Side-chain substitutions in a minibinder against an SMI1/KNR4 family protein

The target, an SMI1/KNR4 family protein from Bacteroidaceae (possibly one domain of it): MRNLESNTETEVCDLEKRLGIAIPKVYKDFLMNVSNGFDIMNCTLALHGCRTSYNRSDLDSWYLLGTYEYDGSKLYLNTLDDKIYYCDRYDATPLKSWDSLSAMLTSDIERIFGLFDADGHCIDEDVPTTPVVI

The starting binder, 63 residues long: SRRERRRRERRQLEMLLRMIEQLEEFLERLLKMEGGEDEAIKDILQRTKKFAERIREALREMN

Folding the sequences together gives this model.
Amino acid sequence: MRNLESNTETEVCDLEKRLGIAIPKVYKDFLMNVSNGFDIMNCTLALHGCRTSYNRSDLDSWYLLGTYEYDGSKLYLNTLDDKIYYCDRYDATPLKSWDSLSAMLTSDIERIFGLFDADGHCIDEDVPTTPVVI
Amino acid sequence: SRRERRRRERRQLEMLLRMIEQLEEFLERLLKMEGGEDEAIKDILQRTKKFAERIREALREMN
């Protein structure tokens, strides 16, 4: 396994320069200490790292956190309020939000874990694997 | 063939185990970053560990 710790601090600096935004400390700490890119359950949710993220052209303060394989929908960090937003693939209109990165990760990983049975098979292949929007 | 089907099934379980073990490490790092006190993360981590062990047992039974 490649050691990402030695490269991640430089990559965070490069990310901030490329996007023109300041990344919140809690998310910088996450990138450096937890994950700089990670595919949860074979890309059910692909968490982006420094090299694969961008801000939306119409939402400069929103940083791309993740992409859902099922339909290409997105998770964004709004760097102005530190909240996490779930959006359609092509539309920045938020469908769901969480108050923090930790709240989002806890809620969504628990949901994803529930998509599979005890033997690791998807319970229902015809059901979307994306967050539930009420 | 039955032999090819068994090999394919074994490879699928091995891939799943690797994914679950990576998720386990991710959760351990996340728990550490949160100061080790987040009960929701602890619960998910424990369930992930149990899931990994069930996969290991299934693999052992295929040998």

The site combines helix, strand and loop. Binder helix 1 lies across a largely hydrophobic surface that includes target Phe30, Val34, Phe38, Met41, Leu105 and Ile109. Binder helix 2 meets Thr106, Glu110 and Phe113 on a target helix and continues toward the target loop running from Phe116 to His121. Nothing here has been assayed: the structures and all effects on binding are computed. Each mutant is made from the working design, meaning the best so far, and is compared with it.

1. The substitution p.Glu34Ala shortens a glutamate on binder helix 1 that only grazes target Ser102. Predicted effect: about neutral for binding. The alanine makes no lasting contact with the target, which suggests that the glutamate contributes little at this edge of the site. The starting sequence remains the working design.

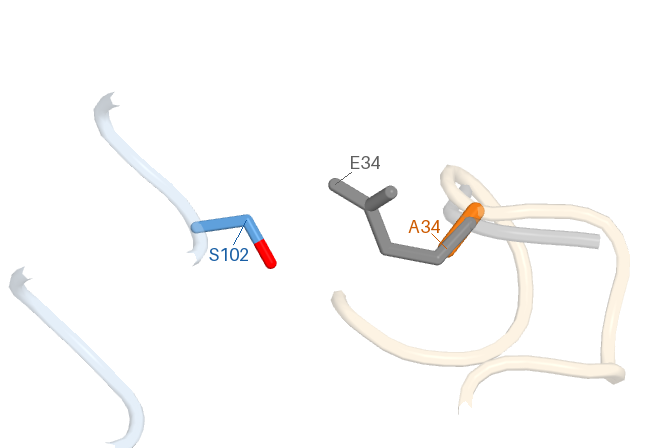
The p.Glu34Ala substitution beside target Ser102, with the old side chain in gray, the new one in orange and target residues in blue. Each close-up shows one of several predicted models, with close polar atoms joined by dashes; the text goes by what most predictions agree on, which may be fewer bonds.

2. In p.Ala58Val, a helix 2 alanine with no stable target contact gains two methyl groups. The computed effect on binding is strongly positive. Val58 rests against Asp119 in the target loop. Elsewhere, binder Arg29 gains a hydrogen bond to the backbone of target Val34, and binder Leu23 loses contact with target Phe38. Valine probably spans a gap that alanine is too short to close, though the distant shifts may also matter. This mutant becomes the working design.

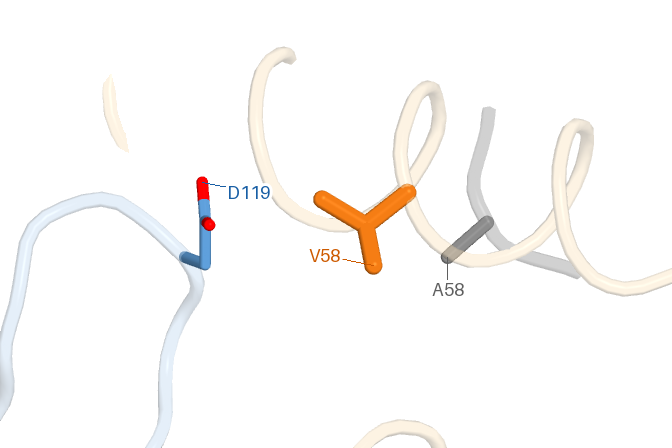
The p.Ala58Val substitution with target Asp119.

3. The substitution p.Leu30Gln puts an amide in place of a helix 1 leucine that lies against target Phe30, Val34 and Leu105. With this change, the binder is predicted to bind the target much less tightly. The mutant cannot be placed reliably on the target, so its new contacts are unknown. A likely explanation is that glutamine must give up water to enter this hydrophobic patch and finds few hydrogen-bond partners in return. Leu30 stays.

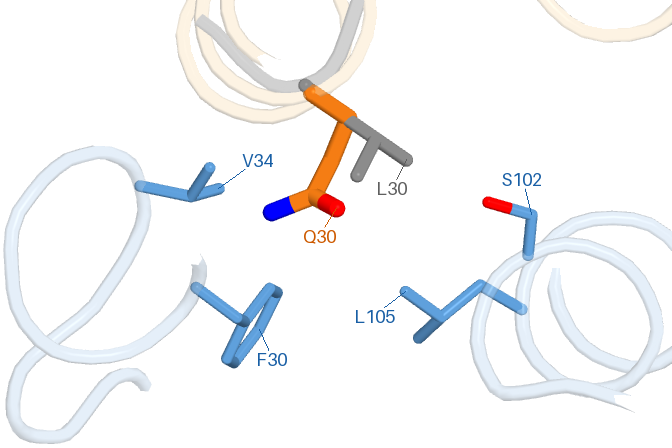
The p.Leu30Gln mutant overlaid on the working design's pose, with target Phe30, Val34, Ser102 and Leu105.

4. On helix 2, p.Arg54Gln replaces an arginine that forms a salt bridge with target Asp119. This form of the binder is expected to grip the target less tightly. Gln54 merely brushes target Ala118. Binder Leu23 and Ile44 both lose contact with target Ile109, and binder Arg29 loses its hydrogen bond to target Val34. A shorter, uncharged side chain cannot keep the ion pair, which plausibly helps hold the whole binder in position. Arg54 is kept.

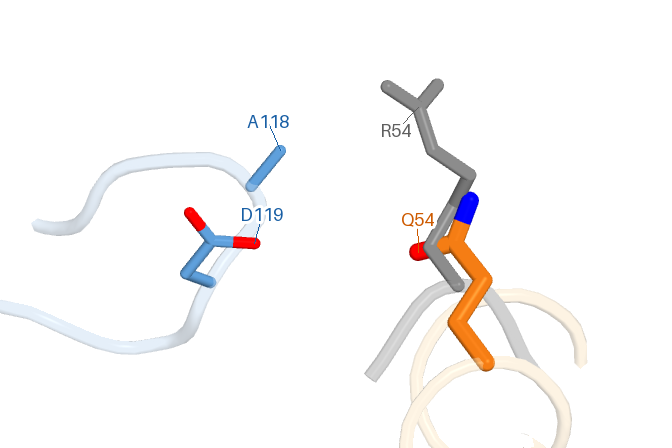
The p.Arg54Gln substitution with target Ala118 and Asp119.

5. The substitution p.Glu9Ala trims a helix 1 glutamate that hydrogen-bonds to target His121. In this mutant, modelled recognition of the target is poorer. Ala9 has no persistent partner, although binder Ile41 picks up a contact with target Thr106. The missing hydrogen bond is the likely cost. Compare position 34, where the same exchange removes only a glancing touch: what a glutamate is worth depends on its partner. Glu9 is retained.

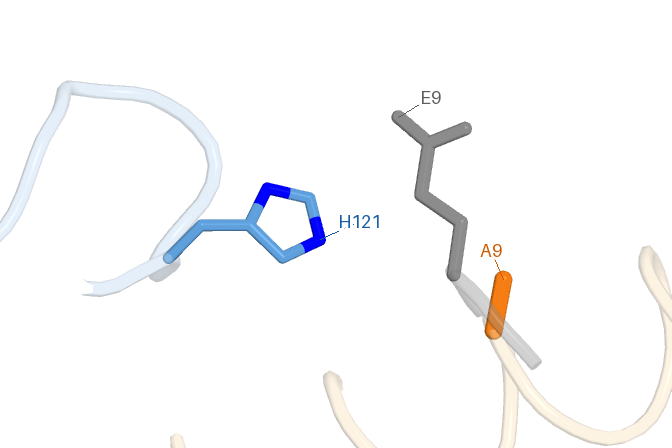
The p.Glu9Ala substitution with target His121.

6. In p.Phe51Arg, arginine replaces a helix 2 phenylalanine that sits against target Phe113, Phe116 and Gly120. Relative to the working design, this makes a poorer predicted binder. Arg51 still touches target Phe113 and hydrogen-bonds to its backbone, but no longer lies against the other two residues. Binder Ile44 also loses contact with target Glu110. A flat, nonpolar ring probably suits this aromatic corner better than a flexible, charged chain does. Phe51 stays.

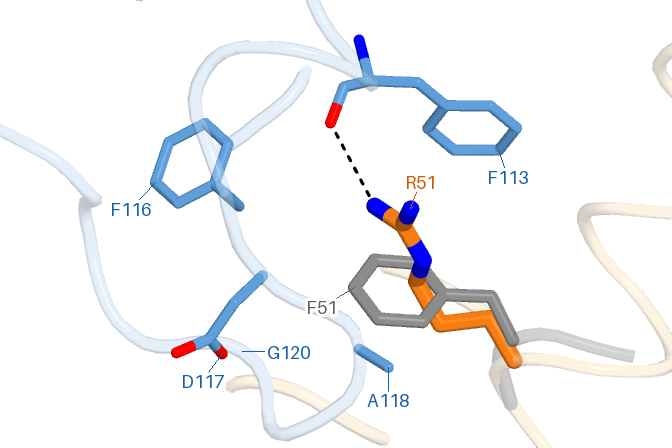
The p.Phe51Arg substitution with target Phe113, Phe116, Asp117, Ala118 and Gly120.

7. The substitution p.Val58Tyr puts a phenol ring on helix 2 where valine meets target Asp119. Predicted effect: strongly unfavorable for binding. Tyr58 both leans on that aspartate and hydrogen-bonds to it, but binder Arg54 loses its salt bridge to the same residue, and binder Ile44 parts from target Ile109. Taken together, alanine, valine and tyrosine suggest a preferred size: enough to reach the loop, but not so much as to displace a neighbor. Val58 is kept.

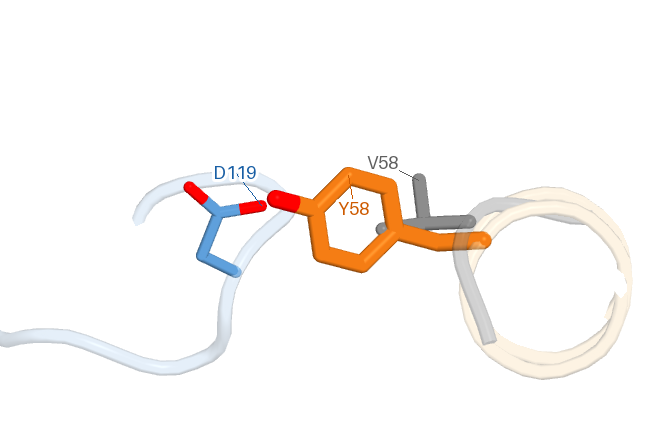
The p.Val58Tyr substitution with target Asp119.

8. On helix 1, p.Met19Leu exchanges a methionine that lies against target loop residues Met41 and Asn42. The computed effect on binding is roughly neutral. Leu19 keeps both partners, while binder Met33 gains contact with target Asn33 and binder Ile41 with target Thr106. The position seems to accept either nonpolar side chain of this size, and the added contacts bring no clear benefit. The working design keeps Met19.

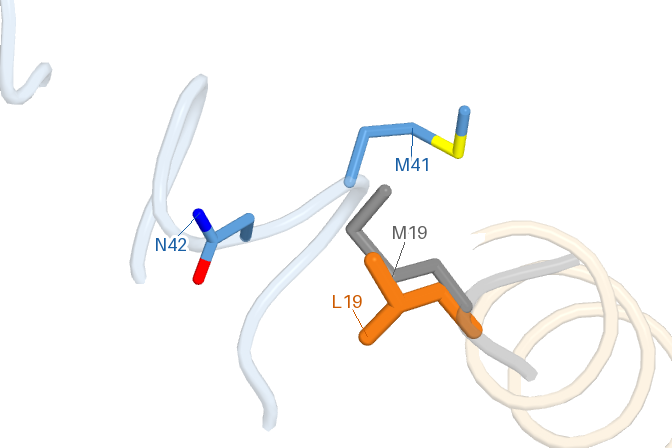
The p.Met19Leu substitution with target Met41 and Asn42.

9. The substitution p.Ile44Met alters a helix 2 isoleucine that rests on Ile109, Glu110 and Phe113 of the target helix. With methionine here, the binder is predicted to bind less tightly. Met44 touches the same residues, so the contacts alone do not explain the result. One possibility is that branched isoleucine already has a suitable shape, whereas flexible methionine loses more freedom on settling into place. Ile44 stays.

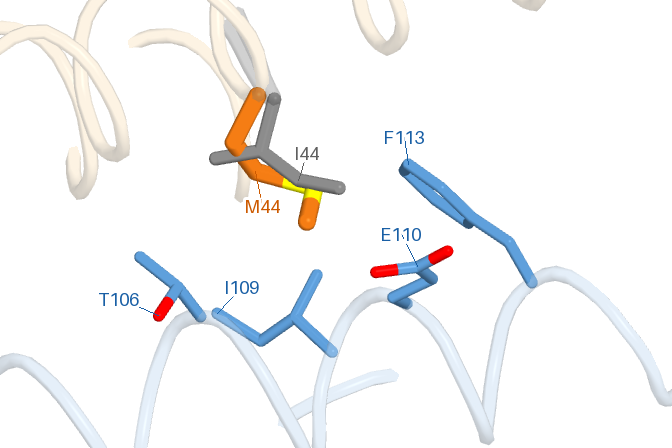
The p.Ile44Met substitution with target Thr106, Ile109, Glu110 and Phe113.

10. In p.Leu23Met, methionine replaces a helix 1 leucine that, in the working design, contacts target Ile109 and Phe113. This form of the binder is expected to grip the target far less tightly. Met23 keeps target Phe113, loses target Ile109 and reaches target Phe38 and Ile40. The longer chain may fit poorly in the available space and be pushed toward other neighbors, though the contacts hardly account for so large a drop. The substitution is not carried forward.

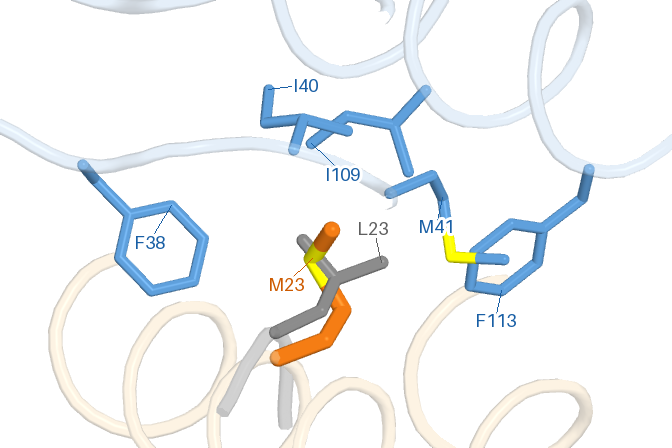
The p.Leu23Met substitution with target Phe38, Ile40, Met41, Ile109 and Phe113.

11. The substitution p.Ile55Lys brings a positive charge to a helix 2 position where isoleucine lightly touches target Asp119 and Gly120. In this mutant, predicted recognition of the target is poorer. Lys55 lies against target Asp119 and hydrogen-bonds to the backbone of target Ala118. Binder Phe26 gains contact with target Ile109, but binder Leu23 and Thr48 lose target Phe113, and binder Phe51 loses target Gly120. Accommodating a long polar chain seems to disturb packing elsewhere, with no new salt bridge to compensate. Ile55 is retained.

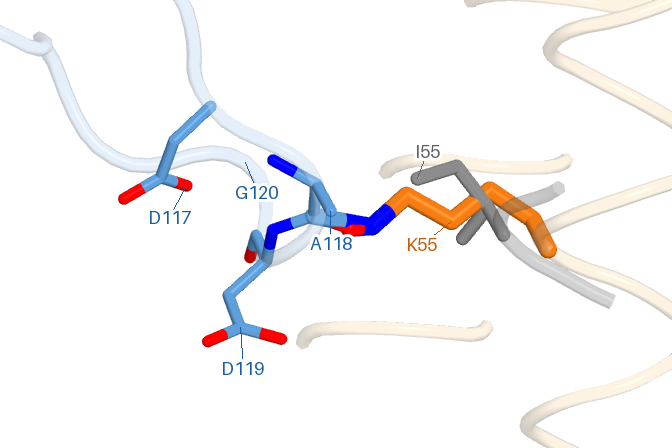
The p.Ile55Lys substitution with target Asp117, Ala118, Asp119 and Gly120.

12. With p.Ile44Tyr, an aromatic side chain replaces the helix 2 isoleucine facing target Ile109, Glu110 and Phe113. Relative to the working design, the mutant is computed to be a much poorer binder. Tyr44 contacts target Thr106 and Glu110 and hydrogen-bonds to the latter, giving up target Ile109 and Phe113. Binder Arg29 gains a contact with target Leu4. The ring probably cannot occupy the isoleucine's hydrophobic seat, and together with the methionine result this points to a need for a compact, branched shape. Ile44 again stays.

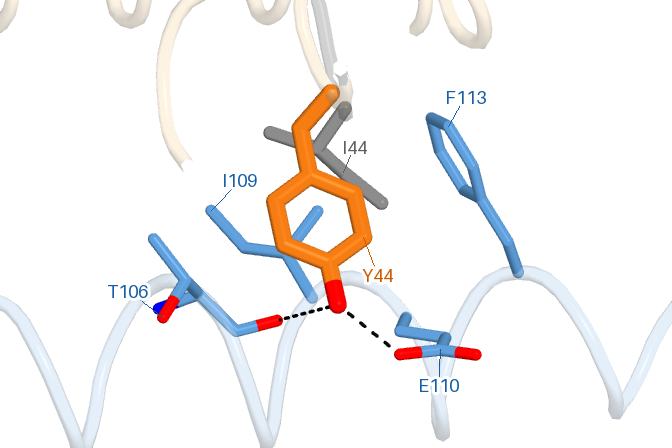
The p.Ile44Tyr substitution with target Thr106, Ile109, Glu110 and Phe113.

13. On helix 2, p.Thr48Ala removes the hydroxyl and a methyl group from a threonine that touches target Phe113. Predicted effect: favorable for binding. Ala48 still meets that ring, and binder Ile41 gains contact with target Thr106. Alanine favors a helix more than threonine does and places no polar group beside the aromatic surface, and either property could explain the gain. This mutant becomes the working design, carrying Ala48 along with Val58.

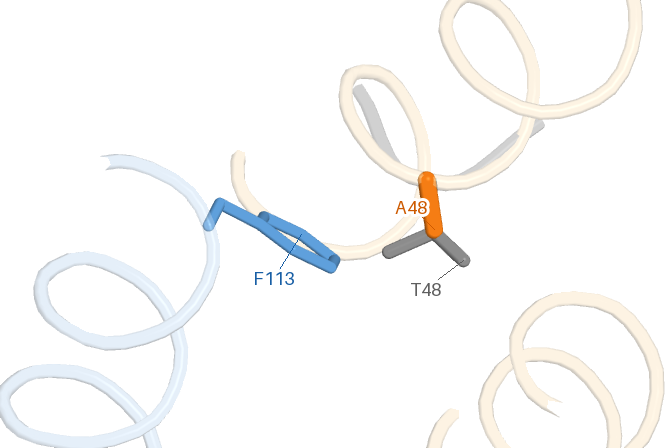
The p.Thr48Ala substitution with target Phe113.

14. The substitution p.Glu25His changes a helix 1 glutamate that has no lasting contact with the target. The modelled effect on binding is about neutral. His25 finds no regular partner either, and binder Arg47 stops resting against target Phe113 at no evident cost. Position 25 probably lies too far outside the interface for this exchange to matter. The working design keeps Glu25.

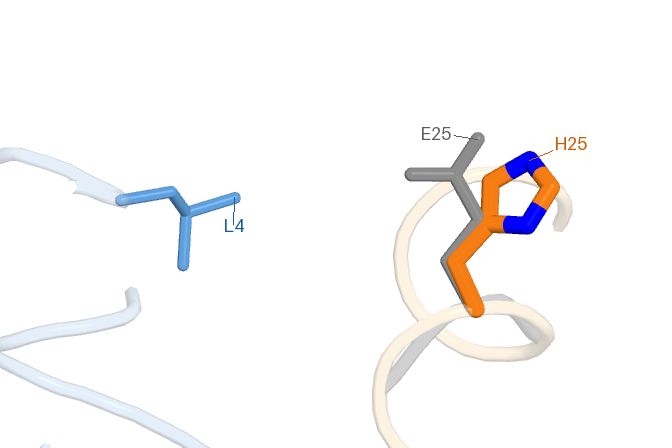
The p.Glu25His substitution with target Leu4.

15. In p.Ile55Gln, a neutral amide replaces the helix 2 isoleucine, which now sits against target Asp119. With this change, the binder is predicted to bind much less tightly. Gln55 trades that contact for a hydrogen bond to the backbone of target Ala118. Binder Ile44 gains target Thr106, while binder Glu34 loses a hydrogen bond to target Ser102 and binder Arg47 loses contact with target Phe113. Lysine and glutamine both bond to the same backbone and both fare worse, suggesting that isoleucine's nonpolar bulk is worth more here. Ile55 stays.

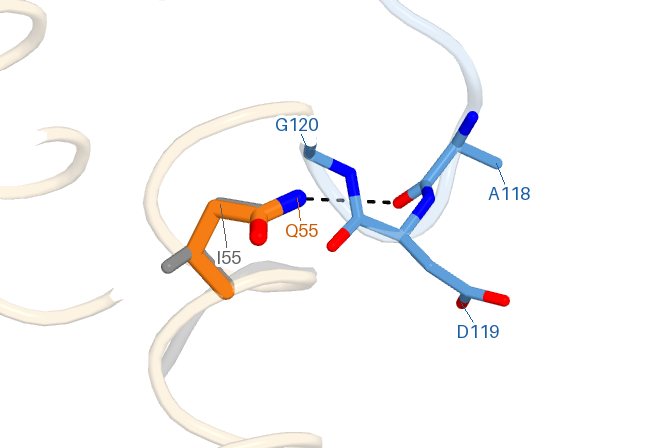
The p.Ile55Gln substitution with target Ala118, Asp119 and Gly120.

16. The substitution p.Leu23Thr places a smaller, hydroxyl-bearing side chain on helix 1 where leucine contacts target Ile109 and Phe113. This form of the binder is expected to grip the target more tightly. Thr23 keeps both partners. Binder Phe26 and Leu27 gain contact with target Ile109, and binder Ile44 with target Thr106. Binder Arg47 loses its packing against target Glu110 but still forms a salt bridge with it. Given the methionine result, a short side chain probably lets the surrounding residues settle more closely onto the target. Thr23 is carried forward.

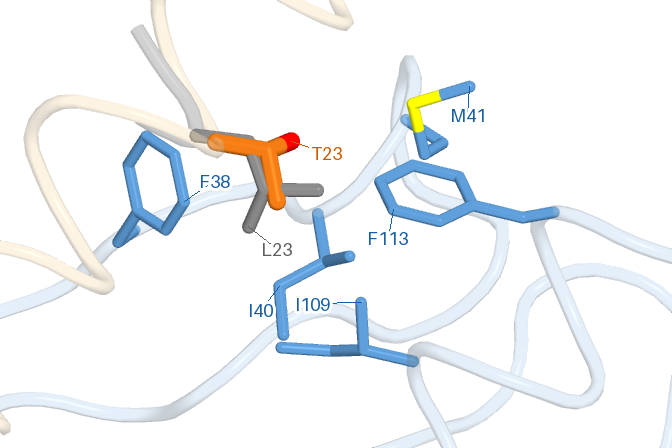
The p.Leu23Thr substitution with target Phe38, Ile40, Met41, Ile109 and Phe113.

The best design overall is p.Leu23Thr/p.Thr48Ala/p.Ala58Val. Its predicted binding is far better than that of the starting binder, and its interface is modelled with confidence.

Its sequence: SRRERRRRERRQLEMLLRMIEQTEEFLERLLKMEGGEDEAIKDILQRAKKFAERIREVLREMN

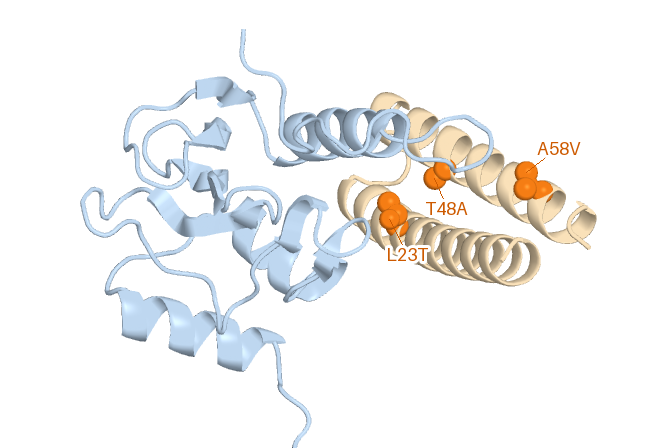
The whole final complex, with the target in pale blue, the binder in pale orange and the side chains that differ from the start as orange spheres.

For this target, the predictions favor a hydrophobic center with a few polar anchors. On binder helix 1, Phe26, Leu30 and Met33 cover the patch around target Phe30 and Val34, although only Leu30 is tested by substitution. On binder helix 2, the preference is for branched, nonpolar Ile44 against target Ile109 and Phe113, and aromatic Phe51 against target Phe113 and Phe116. Small side chains are favored at binder positions 23 and 48, threonine and alanine respectively, both beside target Phe113.

At the target loop, the predictions favor binder Ile55 and Val58 lying against target Asp119, binder Arg54 pairing with its charge, and binder Glu9 hydrogen-bonding to target His121. Binder positions 19, 25 and 34 tolerate the substitutions tried. The changes to avoid in the binder are polar or charged side chains at 30, 51 and 55, longer or bulkier ones at 23, 44 and 58, and removal of the anchors at 9 and 54. A new hydrogen bond is not enough on its own: at 44, 51, 55 and 58, mutants that gain one while losing existing packing or a salt bridge are all predicted to bind less well.